# A helical minibinder against an archaeal asparaginase/glutaminase domain

A tryptophan on a target helix is the landmark of this site, with valines and a glutamate along the same helix and hydrophobic loop residues on either side. The target is an asparaginase/glutaminase C-terminal domain-containing protein from a Thermoplasmatales archaeon. All structures and changes in binding described here are computed, not measured.

Target sequence: MCEDVALVYFYPGMRADDIPEKKGIVIMGTGLGHVSKNLLSRLKELIENGSTVVMTSQCLYGRVNLNVYSTGRELLKIGVIPAEDMLPEVAYVKLMWVLAHAKDREEIKKLMLTNIAGEIGDRTLY

Starting binder, 86 residues: QNRKLERALRKMRRYKRRFAIGHSPRAVRAFDILERFLIAILERFAGDDEDDEEELAEFFSKMLDAMVRALARRRRRRRRRRRRRQ

Folding the sequences together gives this model.
Amino acid sequence: MCEDVALVYFYPGMRADDIPEKKGIVIMGTGLGHVSKNLLSRLKELIENGSTVVMTSQCLYGRVNLNVYSTGRELLKIGVIPAEDMLPEVAYVKLMWVLAHAKDREEIKKLMLTNIAGEIGDRTLY
Amino acid sequence: QNRKLERALRKMRRYKRRFAIGHSPRAVRAFDILERFLIAILERFAGDDEDDEEELAEFFSKMLDAMVRALARRRRRRRRRRRRRQ
Repeated sequence: MCEDVALVYFYPGMRADDIPEKKGIVIMGTGLGHVSKNLLSRLKELIENGSTVVMTSQCLYGRVNLNVYSTGRELLKIGVIPAEDMLPEVAYVKLMWVLAHAKDREEIKKLMLTNIAGEIGDRTLY
Repeated sequence: QNRKLERALRKMRRYKRRFAIGHSPRAVRAFDILERFLIAILERFAGDDEDDEEELAEFFSKMLDAMVRALARRRRRRRRRRRRRQ
């Protein structure tokens, strides 16, 4: 229902203004969901202005873990939703549905992290 | 039950087949999950109101088209980089 969502591929050297202002923003981060530190203030601004930001991984078998790095912990503080092992393209489509269905930011996060059709693994073993 | 939804599902299956022949298993998995997601939403949230089912079918058709374009752009970008290797 909500088509105002961007799928953003992170690359080193990406500028703050390369991230568009949309109701939903799905970021394809490197590794465990990492982006360069210069993007933090832009993402904070977008979230404060009402955007929902979801972090995914470019890695084929990646699971987002934002608790591992200082930048990742800052992303969690500003309200970035870690999409676990959800495929970026699936997170993109799911967010379009969630934004149309959820009443508020808390329900958006809850629905994004609720496994509806096998898009999120309950547990990942190494 | 819903003819527009059935057309959307057939379109999704055609794209899944096309992408599977020459593309990554990741793309095929994304389409499988989208199909399951559409069915789950239909079973839980549609069926009480015909207008809701039509909106869902149109929404998923648009989402499918957007995903197909995103996957195609990523494939072209990777092929260009391979051709320009030194």

The binder meets the target with helices 2 and 3. Each variant is built on, and compared with, the best design so far, called the template.

1. Carrying Arg44Tyr and Leu71Pro, the modelled complex appears less stable than the template. Arg44 only grazes target Ile116, while Leu71 rests against target Glu89. The variant cannot be placed reliably. Proline probably disrupts helix 3, though neither substitution is tested alone.

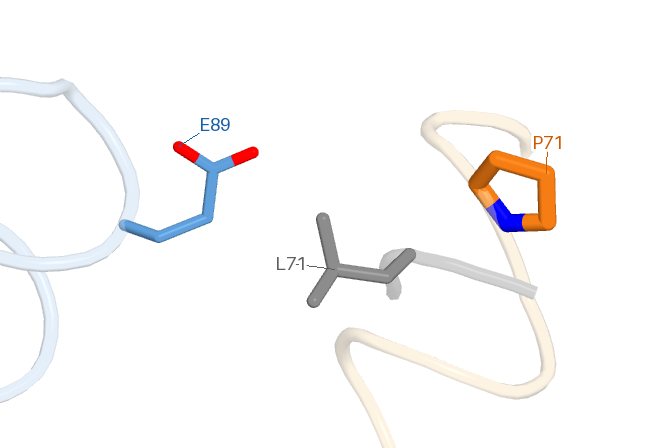
Leu71Pro beside target Glu89, with the old side chain gray, the new one orange and the target blue. These views use one predicted model apiece and draw its polar contacts as dashes; the text counts only contacts that most of the models share.

2. Bearing Arg26Gly, the binder is predicted to bind about as strongly. The helix 2 arginine lies against target Leu60 and Pro88, whereas glycine only brushes Leu60 and Leu87. Arginine thus seems to contribute little on this hydrophobic patch.

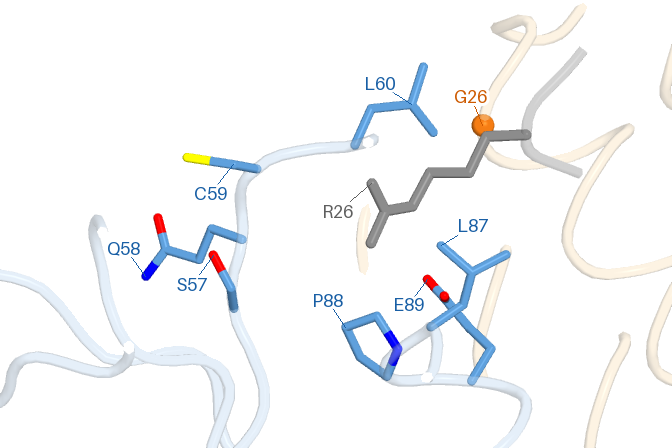
Arg26Gly near target Leu60, Leu87 and Pro88.

3. Together, Leu34Asn and Arg74Ser leave predicted affinity about the same. On helix 2, Asn34 keeps leucine's contact with target Val93, adds Val90 and hydrogen-bonds to the Glu89 backbone. On helix 3, Ser74 gives up a salt bridge to target Glu89 and most contact with Met28. Gain and loss may cancel.

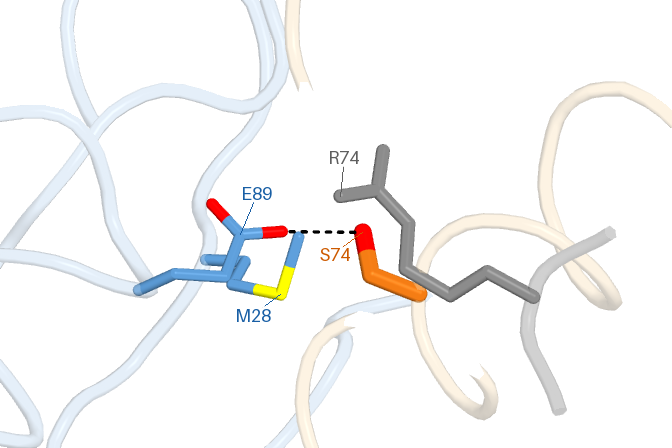
Arg74Ser with target Met28 and Glu89.

4. With Arg74Lys, the modelled complex appears about as stable as the template. Lysine still meets target Met28 but lacks the Glu89 salt bridge, while binder Ala66 gains contact with target Tyr92. The bridge seems dispensable in this template.

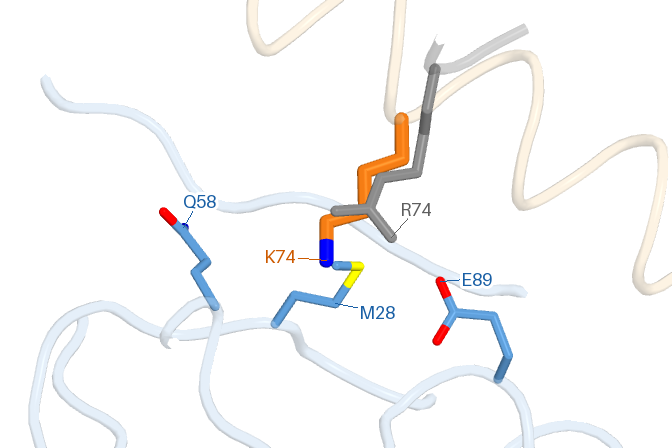
Arg74Lys with target Met28, Gln58 and Glu89.

5. Bearing Lys62Thr, the binder is expected to bind with similar strength. The shorter threonine on helix 3 loses lysine's salt bridge to target Glu3. Such pairs often contribute little when water competes for the charges, which may apply here.

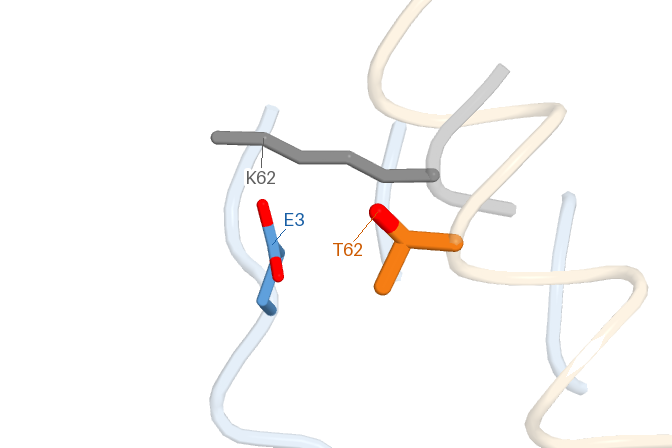
Lys62Thr beside target Glu3.

6. The Phe45His substitution hardly alters predicted affinity. Phenylalanine on helix 2 sits against target Trp97 and His101, while histidine merely skims His101. A more polar ring appears tolerable despite the reduced contact.

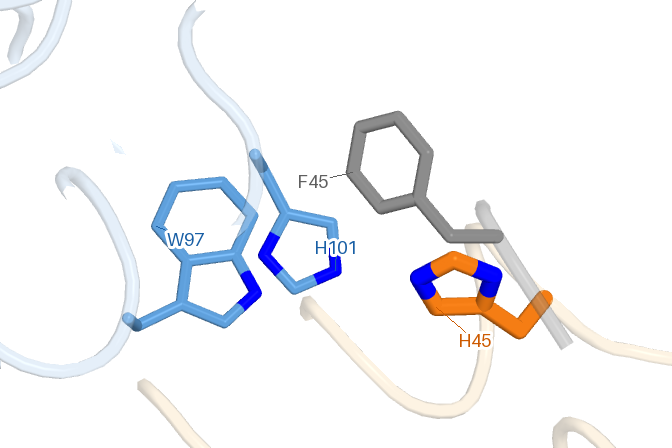
Phe45His with target Trp97 and His101.

7. Carrying Ile21Ala, the computed complex appears about as stable as the template. This helix 1 position makes no lasting target contact with either side chain, consistent with the outcome.

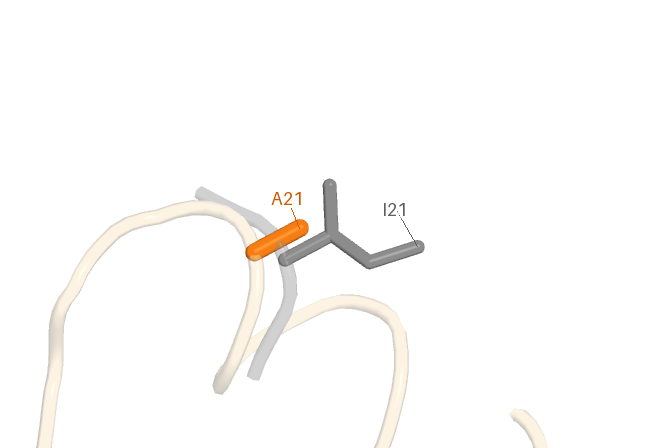
Ile21Ala, with no target residue close enough to draw.

8. Bearing Arg78Asp, the binder is predicted to bind more strongly. Neither residue holds a contact with the target, so contacts do not explain the gain. An acidic side chain might ease repulsion within the arginine-rich end of helix 3. This variant becomes the template.

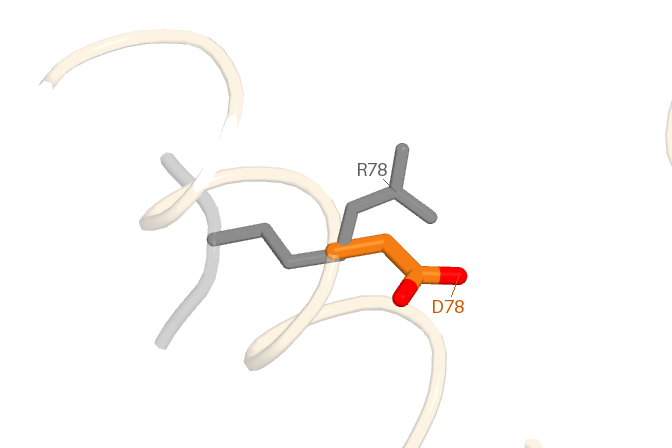
Arg78Asp, with no target residue close enough to draw.

9. The Phe45Met substitution decreases predicted affinity. In this template phenylalanine leans on target Trp97, and methionine keeps no steady contact. Since histidine is tolerated earlier despite also losing Trp97, a flat ring may matter more than that particular contact.

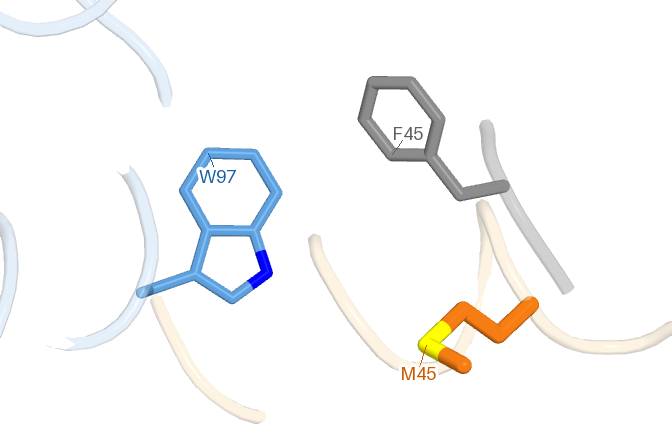
Phe45Met beside target Trp97.

10. With Ala30Phe, the modelled complex appears far less stable than the template. Alanine on helix 2 lightly touches target Leu87 and Val90, and the variant finds no dependable binding arrangement. There is probably too little room here for a ring.

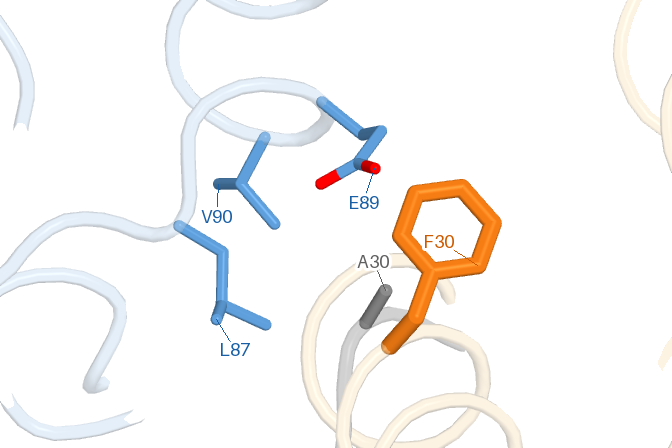
Ala30Phe with target Leu87, Glu89 and Val90.

11. Bearing Phe37Asp, the binder is predicted to bind far less strongly. Phenylalanine on helix 2 nestles among target Lys94, Trp97, Ile116 and Ala117; with aspartate, the binder's placement is uncertain. Burying a charge in these largely nonpolar surroundings is likely costly, even with a lysine nearby.

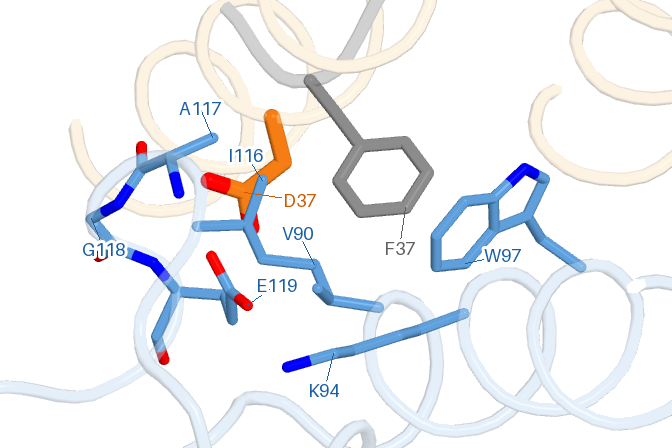
Phe37Asp laid onto the template's pose, near target Lys94, Trp97, Ile116 and Ala117.

12. The Arg26Tyr substitution greatly increases predicted affinity. In this template arginine touches target Leu60 and forms a salt bridge with Glu89. Tyrosine spreads over target Leu60, Tyr61, Leu87 and Glu89, hydrogen-bonds to Glu89 and makes a backbone hydrogen bond with Tyr61. Binder Arg74 also settles against target Glu89 and loses its hydrogen bond to the Gln58 backbone. A ring with a polar tip seems to cover this patch as neither arginine nor glycine does. This variant becomes the template.

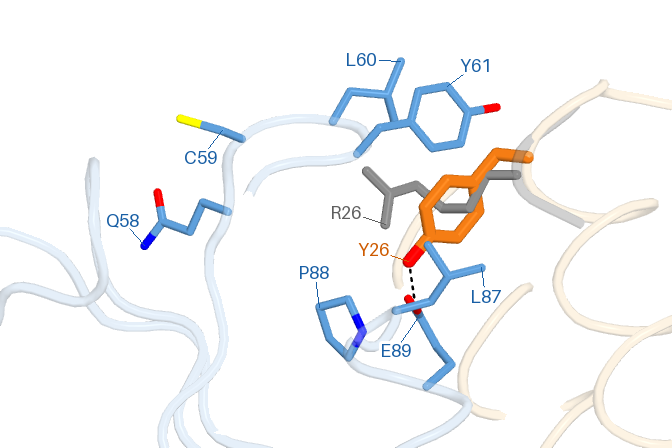
Arg26Tyr with target Leu60, Tyr61, Leu87 and Glu89.

13. Carrying Phe37Leu and Phe59Ala, the modelled complex appears more stable than the template. Leu37 retains target Lys94, Ile116 and Ala117, and Ala59 on helix 3 retains target Met1. Both lose target Trp97, while binder Ile33 gains target Leu87. Smaller nonpolar side chains may let the helices seat better, but the credit cannot be divided. Both substitutions are carried forward.

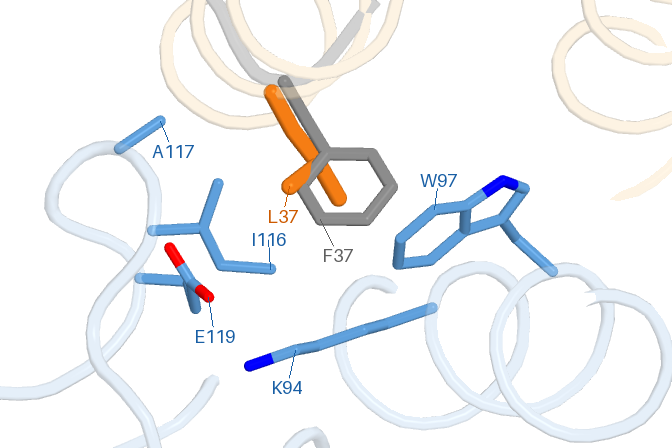
Phe37Leu with target Lys94, Trp97, Ile116 and Ala117.

14. Bearing Arg77Lys, the binder is expected to bind less strongly. Arginine on helix 3 lies against target Tyr9, which lysine scarcely reaches, and binder Arg29 loses target Leu87. With charge unchanged, arginine's flat guanidinium group may be what suits the aromatic ring.

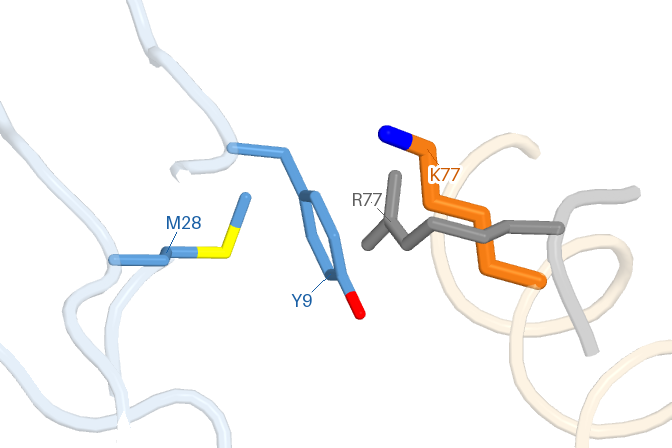
Arg77Lys with target Tyr9 and Met28.

15. Together, Ala30Val and Arg73Val sharply decrease predicted affinity. Val30 presses on target Leu87 and Glu89, where alanine makes only light contact with the target. On helix 3, Val73 loses arginine's faint contact with target Leu7 and Tyr92. Elsewhere, binder Leu34 and Arg74 gain contacts, but binder Lys62 loses target Met1 and Glu3, and binder Met67 loses target Val90. Bulk at position 30 may shift the binder, in keeping with variant 10, though Arg73Val could also contribute.

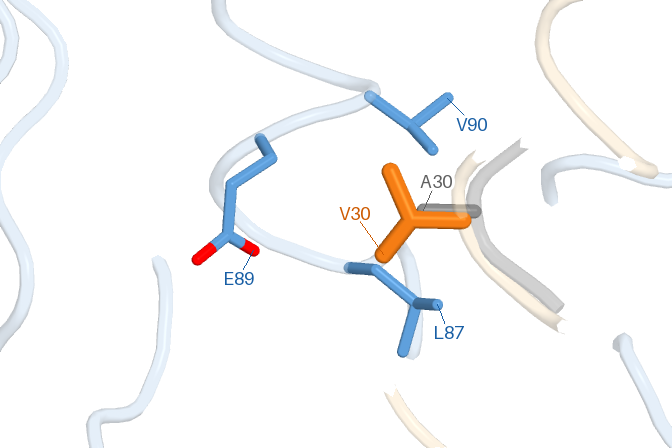
Ala30Val with target Leu87, Glu89 and Val90.

16. With Arg74His, the computed complex appears less stable than the template. A hydrogen bond replaces the salt bridge to target Glu89, binder Tyr26 stops resting on target Tyr61, and binder Arg77 gains target Met28. Because serine and lysine lose the bridge without evident cost in the starting template, the disturbance at Tyr26 may be the better explanation.

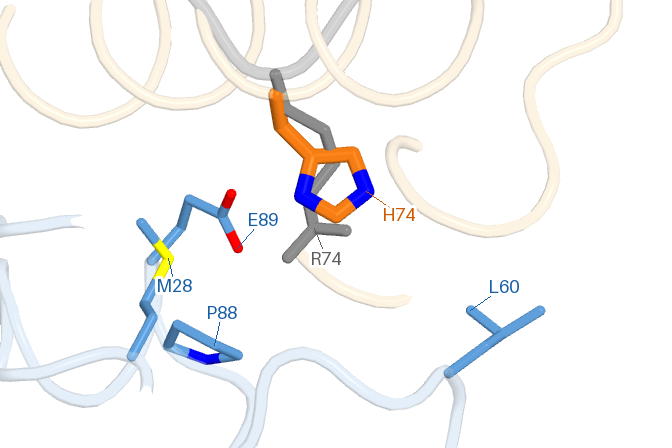
Arg74His with target Met28, Leu60, Pro88 and Glu89.

17. Bearing Leu71Val and Arg73Gln, the binder is predicted to bind far less strongly. Val71 still contacts target Glu89, and Gln73 loses only glancing contacts with target Leu7 and Tyr92, which hardly explains so large a drop. Valine's weaker preference for helices or the lost arginine charge could be responsible.

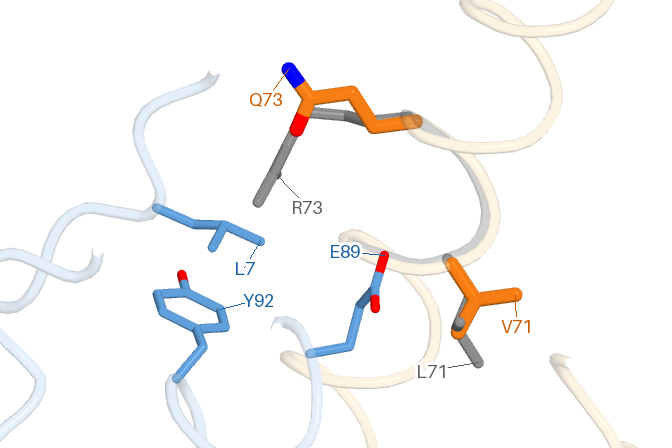
Leu71Val and Arg73Gln with target Leu7, Glu89 and Tyr92.

18. Together, His23Gly and Glu55Gly leave predicted affinity essentially unchanged. Position 23 lies in a binder loop and position 55 in helix 3, and neither engages the target steadily before or after. The template is retained.

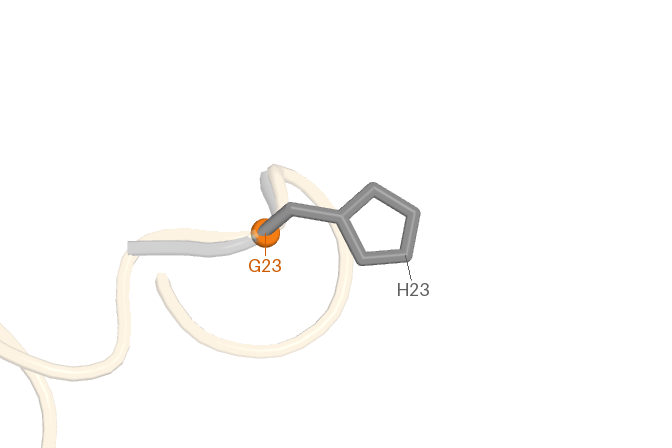
His23Gly, with no target residue close enough to draw.

The best design is variant 13, which carries Arg26Tyr, Phe37Leu, Phe59Ala and Arg78Asp and is predicted to bind far better than the starting binder.

Final sequence: QNRKLERALRKMRRYKRRFAIGHSPYAVRAFDILERLLIAILERFAGDDEDDEEELAEAFSKMLDAMVRALARRRRRDRRRRRRRQ

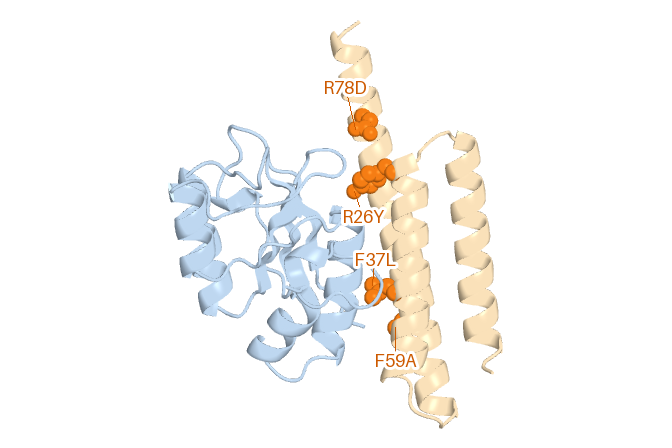
The final complex, with the target pale blue, the binder pale orange and side chains that differ from the start as orange spheres.

On binder helix 2, the predictions favor tyrosine at position 26, covering target Leu60, Tyr61 and Leu87 while hydrogen-bonding to Glu89. They also favor a small alanine at 30, a nonpolar side chain at 37 (leucine, when paired with alanine at 59) and a ring at 45. Binder Ile33, Ile41, Met63 and Met67 supply further hydrophobic contact around target Val90, Val93 and Trp97, though no variant tests them.

On binder helix 3, the predictions favor arginine at 74 facing target Glu89, arginine at 77 against target Tyr9, and aspartate at the noncontacting position 78. Binder Leu71 and Arg73 are best retained, although the evidence comes only from paired substitutions. The changes most clearly disfavored in these models are bulk at position 30 and a negative charge at position 37.